The target is a bacteriocin immunity protein from Streptococcus, or possibly one domain of it.

Target sequence: MEELLIESLYNLILEKDITDDERLILIRFKNLIKDDTNQGRIIIDLSENIRLLSVENISKGKTLSPKIAEFYKKISKYSEQKKNIARGIVSLGVIR

Starting nanobody: EVQLVESGGGLVQAGGSLRLSCVASGITLSSDVLAWYRQPPGNERDWVATILDDRTVYADSVKGRFTVSRDNAKNTLYLQMNSLEPEDTATYYCWDIENRIWGQGTLVTVSS

Predicted complex (target, then binder):
Amino acid sequence: MEELLIESLYNLILEKDITDDERLILIRFKNLIKDDTNQGRIIIDLSENIRLLSVENISKGKTLSPKIAEFYKKISKYSEQKKNIARGIVSLGVIR
Amino acid sequence: EVQLVESGGGLVQAGGSLRLSCVASGITLSSDVLAWYRQPPGNERDWVATILDDRTVYADSVKGRFTVSRDNAKNTLYLQMNSLEPEDTATYYCWDIENRIWGQGTLVTVSS
């Protein structure tokens, strides 16, 4: 699971059709993953950073690039499962 | 203090080859995401190629003719340009995406 997500991250950094803001977030997390053995926590943080970018984009009348949105769906599912296990609580109780 | 310095540009006949170098000082390029851009006279900068570790991607206009490589021991990024065409005439820049640093550029002129 984590290995496939990390491979997707590296390929996505090179994707032509993503924004500079999206690319810089991915690059930052690429470097954190290389330096840290707790890849699960890093993926949770990445999911949150992409979510924050998505919120900021809405205020500017923009949306995430399609490939970033696909990637976000994958890592947010992983992130939700890890948050629930780590905290012993359900972190997202409402689906809109 | 932190610099990228391009070199290897010049005048070349159509069909010829050149190898550009981009040497970094004050930073280490090793695992950085690096790119080549070019600016044709009177135009905006166009993306040419990007490298991350052993992964490379190229603009369609240069695919098959240009090759990016990196020598980490020399802290240097390379662009091998083959089968040059007059449309390749531009100032070529290396770009370290992670540190947001441009080089000064090296001029390539391809004559017909």

Nothing here has been assayed; the structures and the effects on binding are all computed predictions.

The first step swaps the nanobody's Leu52 to Tyr and Tyr58 to Val, both in CDR2 (numbering runs sequentially along each chain). Leu52 nestles among target Tyr10, Ile13, Leu14 and Lys30, while Tyr58 makes a backbone hydrogen bond to target Lys16. With these swaps installed, the binder is predicted to be far inferior, so the start remains the working design. No reliable complex emerges. Tyrosine may be too bulky for leucine's niche, though either swap could be responsible.

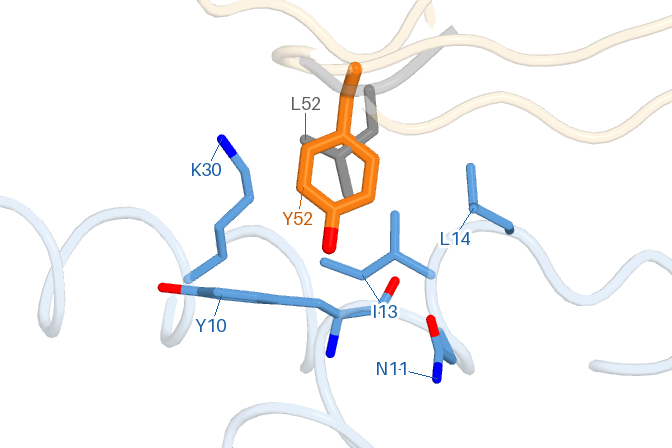
Leu52 to Tyr, with the old side chain gray, the new one orange, and target Tyr10, Ile13, Leu14 and Lys30 blue. Each close-up shows one of several predicted models, with close polar atoms joined by dashes; the text follows the consensus of the predictions, so the two can differ.

Next come Val33 to Leu in CDR1 and Ile51 to Thr in CDR2. Val33 rests on target Ile13 and Ile27, and Ile51 has no consistent partner. The expectation is that this pair strengthens binding, and both swaps enter the working design. Leu33 meets target Arg23 and Ile27, while Thr51 stays out of contact. The binder's Asp32 now engages target Ile27, Lys30 and Asn31, as Ser31 and Leu52 release that lysine and Ile97 leaves that isoleucine. The gain may come from this resettling, which includes a salt bridge from Asp32.

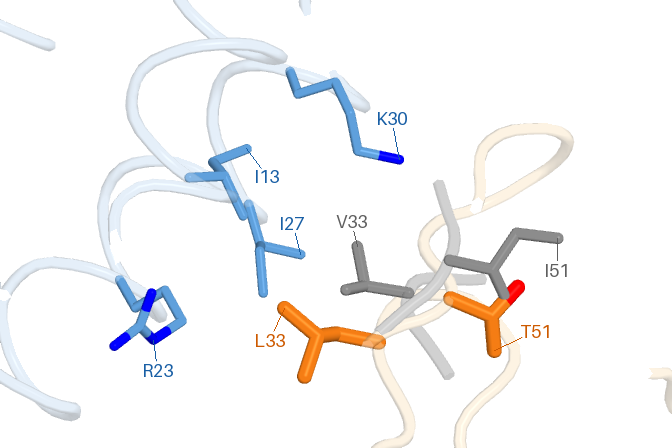
Val33 to Leu and Ile51 to Thr, with target Ile13, Arg23, Ile27 and Lys30.

Step three takes Val57 to Thr in CDR2 and Glu98 to Asp in CDR3. Val57 lies against target Leu14, and Glu98 only grazes target Leu24. The modelled association is disfavored relative to the working design, and the pair is dropped. Both new residues keep the old contacts, which leaves the loss unexplained, although a hydroxyl may suit a leucine neighbour less well than a methyl does.

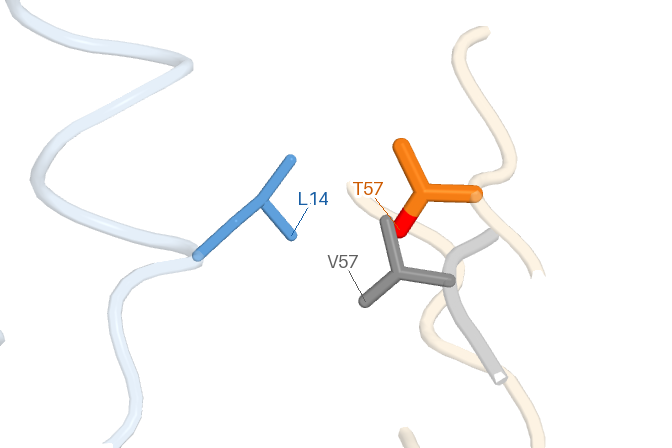
Val57 to Thr, beside target Leu14.

Ile97 to Trp is then paired with Glu98 to Asp. Ile97, also in CDR3, sits on target Asp20, Arg23 and Leu24, the last of which Glu98 brushes. The variant shows much poorer predicted binding and is set aside. Without a dependable placement, I can infer only that this combination fits badly with the surrounding loops as they stand.

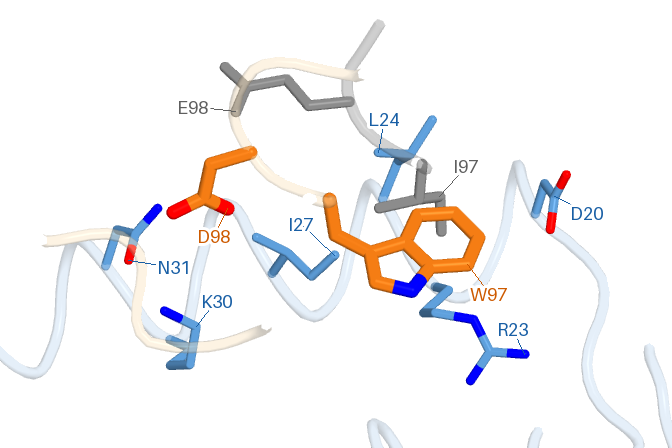
Ile97 to Trp and Glu98 to Asp, with target Asp20, Arg23, Leu24, Ile27, Lys30 and Asn31.

Step five changes Leu33 to Met and Asp53 to Tyr. Leu33 touches target Arg23 and Ile27. Asp53, in CDR2, leans on and hydrogen-bonds to target Tyr10 and forms salt bridges with target Lys30 and Lys34. From what the model says, the swaps likely diminish binding, so neither stays. Met33 adds target Ile13 and Leu14, and Tyr53 lies against target Tyr10 and Lys30 without the salt bridges. The binder's Asp32 disengages as Ser31 takes up both lysines. The lost charge pairing plausibly outweighs the extra packing.

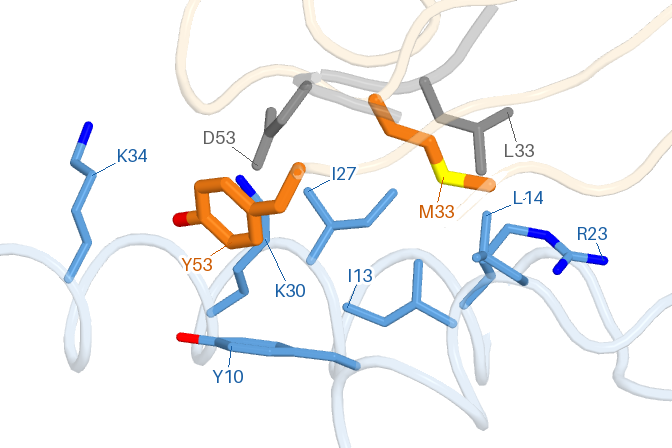
Leu33 to Met and Asp53 to Tyr, with target Tyr10, Ile13, Leu14, Arg23, Ile27, Lys30 and Lys34.

Val57 to Pro, Ile97 to Arg and Glu98 to Asn arrive together. Val57 covers target Leu14, Ile97 meets target Asp20, Arg23 and Leu24, and Glu98 skims that same Leu24. The result is a large loss of predicted affinity, and the working design stands. The binder finds no convincing position. Proline could distort the backbone, or the new arginine could be repelled by target Arg23.

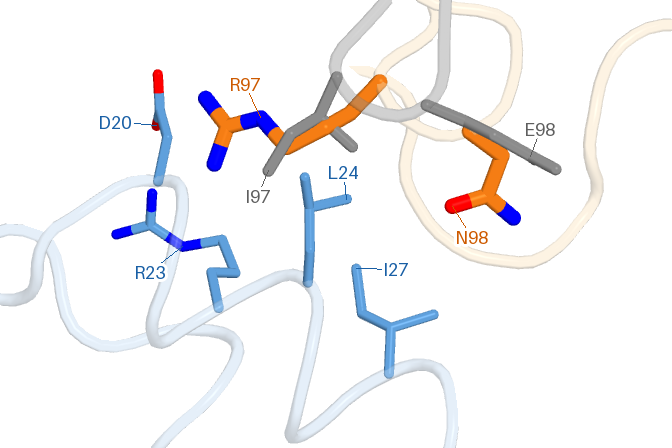
Ile97 to Arg and Glu98 to Asn, with target Asp20, Arg23, Leu24 and Ile27.

Step seven swaps Asp53 to Ile and, in CDR3, Trp95 to Asn. Asp53 holds target Tyr10, Lys30 and Lys34, whereas Trp95 hardly reaches target Asp20. With these installed, the binder is expected to prove far inferior, and both are discarded. Its placement is uncertain, but isoleucine cannot form salt bridges, and losing a large aromatic may unsettle CDR3.

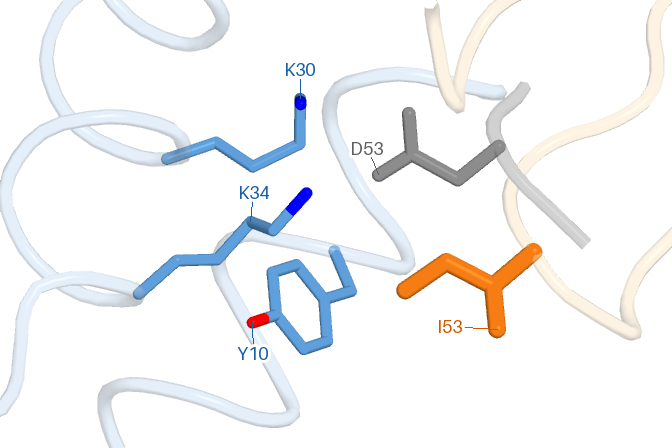
Asp53 to Ile, with target Tyr10, Lys30 and Lys34.

Asp53 to Asn comes next, with Ile97 to Val. The aspartate's partners are target Tyr10, Lys30 and Lys34, and the isoleucine's are target Asp20, Arg23 and Leu24. The prediction is that this greatly weakens binding, so nothing carries forward. There is no trustworthy interface to inspect. One swap removes a charge and the other a single carbon, and either might matter.

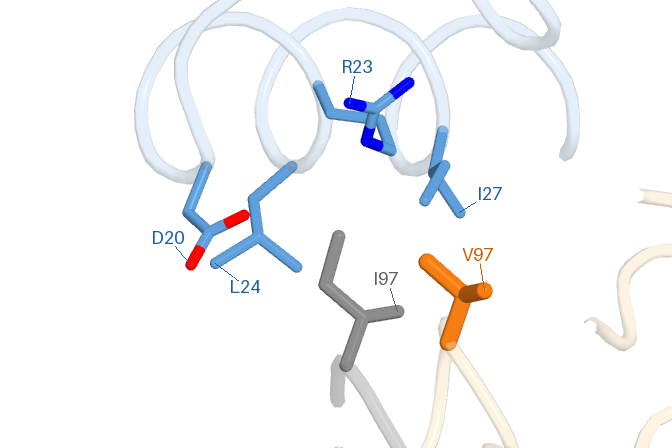
Ile97 to Val, with target Asp20, Arg23, Leu24 and Ile27.

Step nine takes Asp53 to Trp and Glu98 to Arg, replacing one acid that bridges to target Lys30 and Lys34 and another that just reaches target Leu24. The computed association is strongly disfavored relative to the working design, which is retained. No clear binding mode appears. I suspect that a more positive binder is a poor match for this lysine-bearing surface.

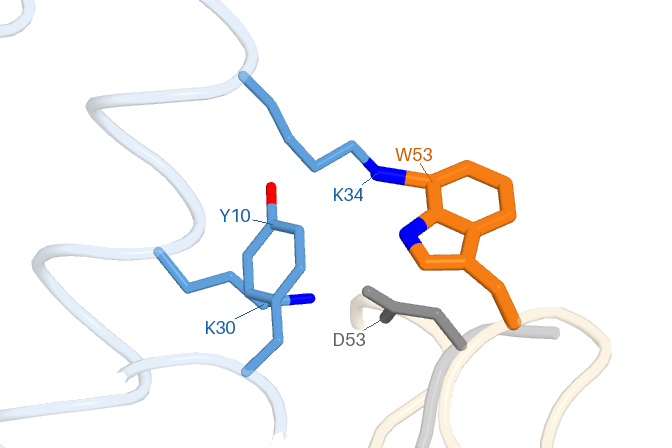
Asp53 to Trp, with target Tyr10, Lys30 and Lys34.

Then come Asp53 to Gln, Arg55 to Lys and Ile97 to Leu. Arg55, in CDR2, pairs with target Glu7 and shares target Tyr10 with Asp53, while Ile97 still occupies the patch around target Arg23. This variant shows far poorer modelled binding and is left behind. It too cannot be placed with confidence. Every replacement of Asp53 has accompanied a loss, suggesting that its charge helps this working design, but none is made alone.

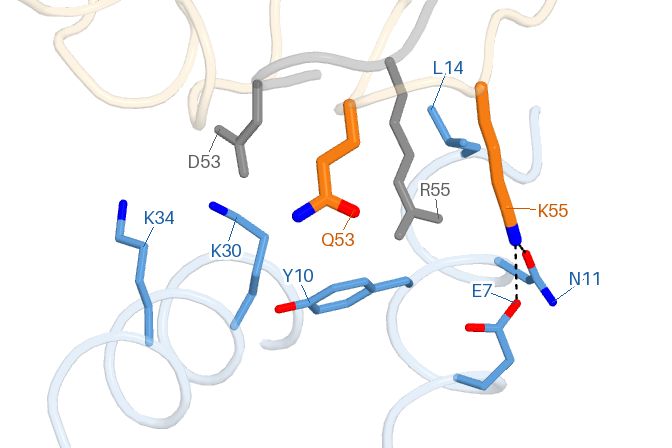
Arg55 to Lys and Asp53 to Gln, with target Glu7, Tyr10, Asn11, Lys30 and Lys34.

Step eleven combines Ser31 to Gly, Leu33 to Val and Ile97 to Trp. Ser31, in CDR1, has no lasting contact, Leu33 touches target Arg23 and Ile27, and Ile97 touches target Asp20, Arg23 and Leu24. By the model's account, the trio likely enhances binding, and all three join the working design.

Trp97 keeps isoleucine's partners and extends to target Ile27, Val33 returns to target Ile13 and Ile27, and Gly31 makes a backbone hydrogen bond to target Lys30. The binder's Asp32 lets go, but Leu52 and Glu98 regain that lysine, and Arg55 hydrogen-bonds to target Asn11. The broad indole seems well suited to lying along a helix. Since it also appears in step four, its value probably depends on its company: smaller residues at 31 and 33 may let it settle.

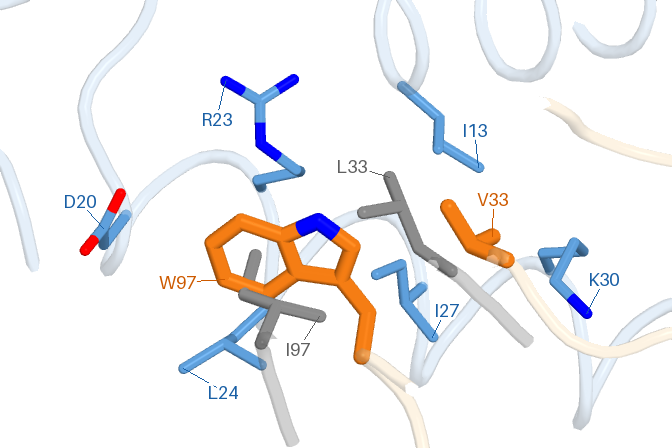
Ile97 to Trp and Leu33 to Val, with target Ile13, Asp20, Arg23, Leu24, Ile27 and Lys30.

Back in CDR2, Thr50 to Ser goes with Arg55 to Ser. Both old residues touch target Leu14, and Arg55 also engages target Glu7, Tyr10 and Asn11. Predicted affinity falls, and the swaps are not kept. Each serine makes only glancing contact with target Leu14, so they are probably too short to cover it or to replace the arginine's polar bonds.

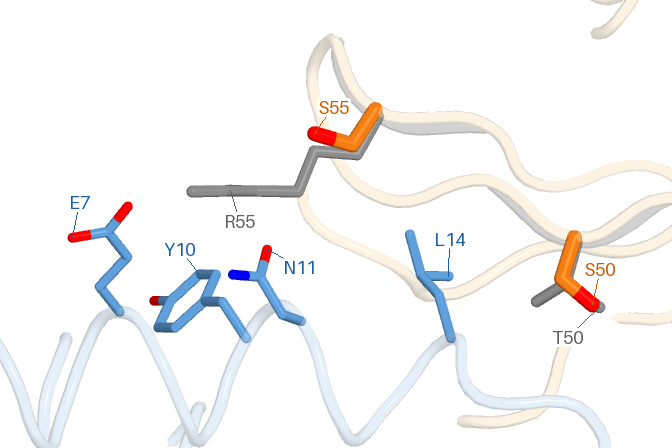
Arg55 to Ser and Thr50 to Ser, with target Glu7, Tyr10, Asn11 and Leu14.

Step thirteen swaps Thr51 to Trp and Val57 to His. Thr51 scarcely meets target Leu14, while Val57 sits against it. With both in place, the binder is computed to be much inferior, and the working design holds. Trp51 finds no stable partner, and His57 stays on the leucine. Asp53 picks up target Tyr10 and Lys30, but Val33 loses target Ile13 and Glu98 loses its salt bridge. The added bulk may shift the whole binding face.

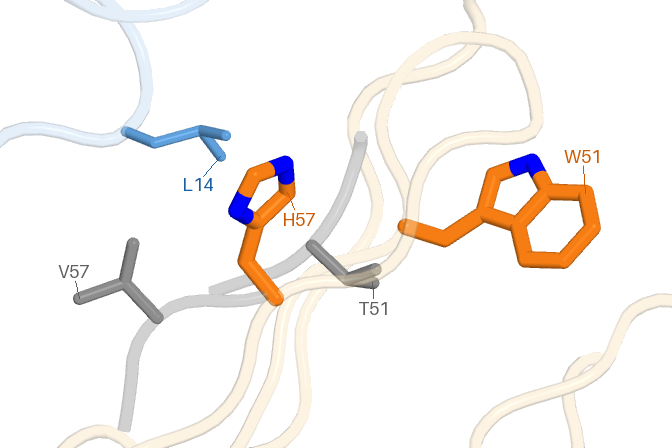
Val57 to His and Thr51 to Trp, with target Leu14.

Val33 to Ile and Leu52 to Ala follow. Val33 contacts target Ile13 and Ile27, and Leu52 contacts target Tyr10, Ile13, Leu14 and Lys30. The expectation is that these weaken binding sharply, so both are dropped. Ile33 adds target Lys30, but Ala52 retains only target Leu14, probably leaving a hollow in the hydrophobic centre.

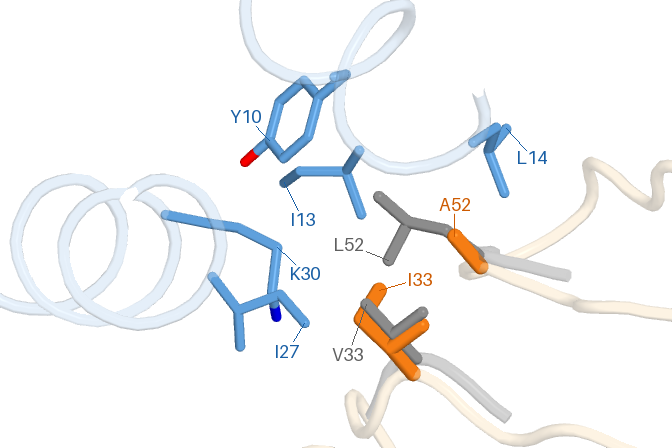
Val33 to Ile and Leu52 to Ala, with target Tyr10, Ile13, Leu14, Ile27 and Lys30.

Step fifteen pairs Val33 to Ile with Arg100 to Lys in CDR3. Val33 lies on target Ile13 and Ile27, and Arg100 on target Leu24. For this binder, predicted association is heavily disfavored, and neither swap stays. Ile33 again adds target Lys30 and Lys100 keeps the leucine, so the contacts offer no explanation. The shared Ile33 makes me wary of blaming the previous loss wholly on Ala52.

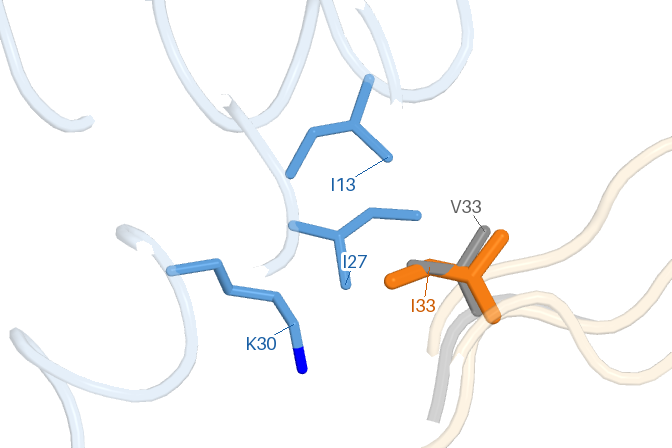
Val33 to Ile, with target Ile13, Ile27 and Lys30.

Next are Leu52 to Phe and Trp97 to Ile. Leu52 fills the space among target Tyr10, Ile13, Leu14 and Lys30, and Trp97 spans target Asp20, Arg23, Leu24 and Ile27. The variant shows much poorer computed binding and is rejected. Phe52 loses target Ile13 and Leu14, Ile97 merely brushes target Arg23 and Ile27, and Arg100 comes off target Leu24. Packing thins at both sites, so both swaps may contribute.

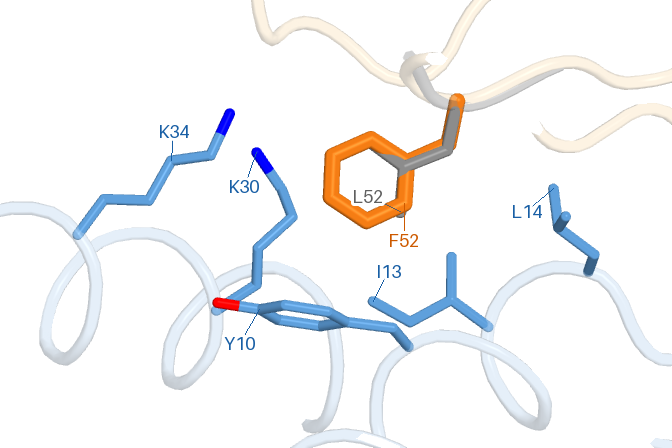
Leu52 to Phe, with target Tyr10, Ile13, Leu14, Lys30 and Lys34.

Step seventeen takes Arg55 to Lys and Glu98 to Asp. Arg55 engages target Glu7, Tyr10, Asn11 and Leu14, while Glu98 has a salt bridge to target Lys30 and a hydrogen bond to target Asn31. According to the model, the pair likely enhances binding, and the working design takes both. Lys55 keeps only the hydrogen bond to target Asn11. Asp98 preserves both polar bonds and also rests on target Ile27. The shorter acid may fit more snugly now that this position faces the lysine, as it did not before steps three and four, though neither swap can be credited alone.

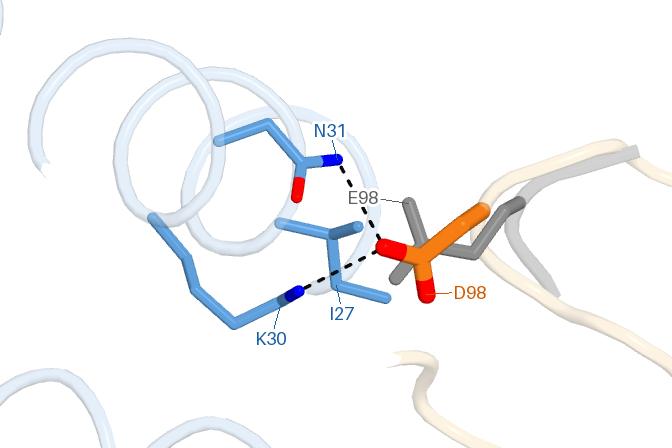
Glu98 to Asp, with target Ile27, Lys30 and Asn31.

Thr51 to Ile then accompanies Asp98 to Val. Thr51 is at the fringe of target Leu14, and Asp98 holds target Ile27, Lys30 and Asn31. Predicted affinity drops steeply, leaving the working design unchanged. Ile51 has no regular contact and Val98 only skims target Ile27 and Asn31, although Lys55 gains target Glu7 and Leu14. Losing the carboxylate's salt bridge and hydrogen bond is the likeliest cause.

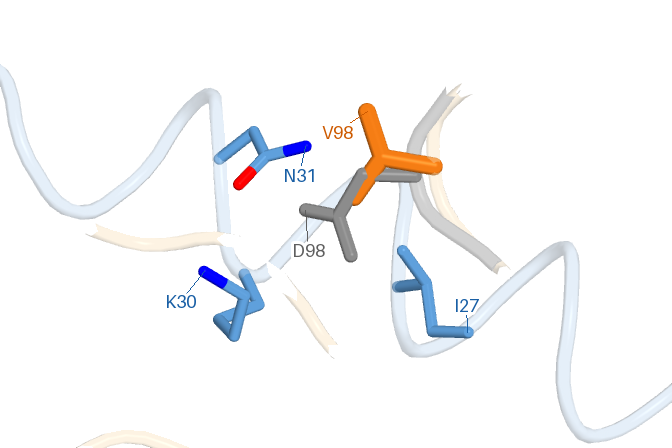
Asp98 to Val, with target Ile27, Lys30 and Asn31.

Step nineteen swaps Leu52 to Asp and Trp97 to Ile. Leu52 sits among target Tyr10, Ile13, Leu14 and Lys30, and Trp97 covers target Asp20, Arg23, Leu24 and Ile27. With these installed, the binder is predicted to prove far inferior, and neither is adopted. No credible complex forms. Burying a charge among hydrophobic residues while giving up the indole would plausibly undermine both sites.

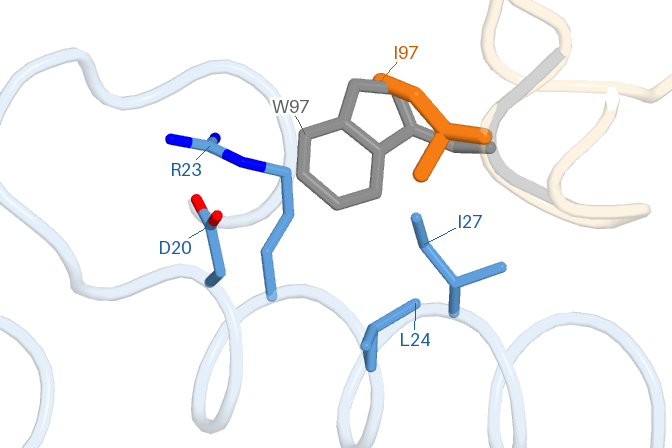
Trp97 to Ile, with the variant overlaid on the earlier design's pose beside target Asp20, Arg23, Leu24 and Ile27.

The best design overall is the one from step seventeen, with a confidently modelled interface and far better predicted binding than the start. Its net changes are Ser31 to Gly, Ile51 to Thr, Arg55 to Lys, Ile97 to Trp and Glu98 to Asp.

Final nanobody: EVQLVESGGGLVQAGGSLRLSCVASGITLSGDVLAWYRQPPGNERDWVATTLDDKTVYADSVKGRFTVSRDNAKNTLYLQMNSLEPEDTATYYCWDWDNRIWGQGTLVTVSS

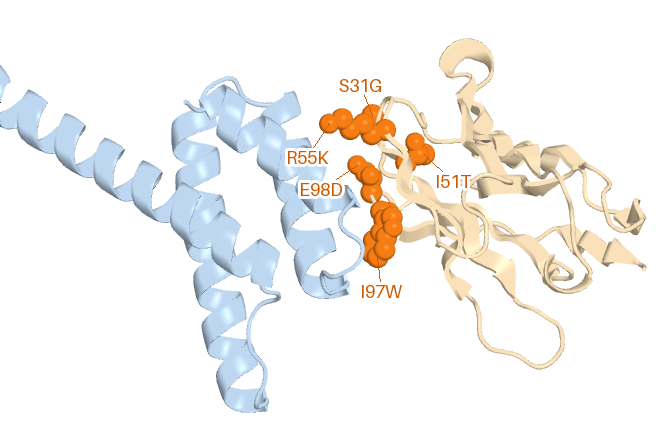
The whole final complex, with the target pale blue, the binder pale orange and the side chains that differ from the start as orange spheres.

Because the swaps always come in groups, the preferences at single positions are inferences. The predictions favor modest, largely nonpolar side chains over the target's hydrophobic patch: Leu52 among target Tyr10, Ile13 and Leu14, Val33 on target Ile13 and Ile27, and Thr50 and Val57 on target Leu14. Alongside Gly31 and Val33, they favor a broad tryptophan at 97 across target Asp20, Arg23, Leu24 and Ile27, with Arg100 sharing that leucine.

Around this core they favor complementary polar groups: Asp98 for target Lys30 and Asn31, a backbone bond from Gly31 to the same lysine, and a long basic residue at 55 for target Asn11. Framework Trp47 and Asp60, never varied, hold target Lys16. Asp53 seems worth keeping, though it is not among the final contacts. The designs predicted to fare poorly are those that shrink or charge position 52 or make it aromatic, put isoleucine or methionine at 33, replace Val57, or remove the acids at 53 or 98.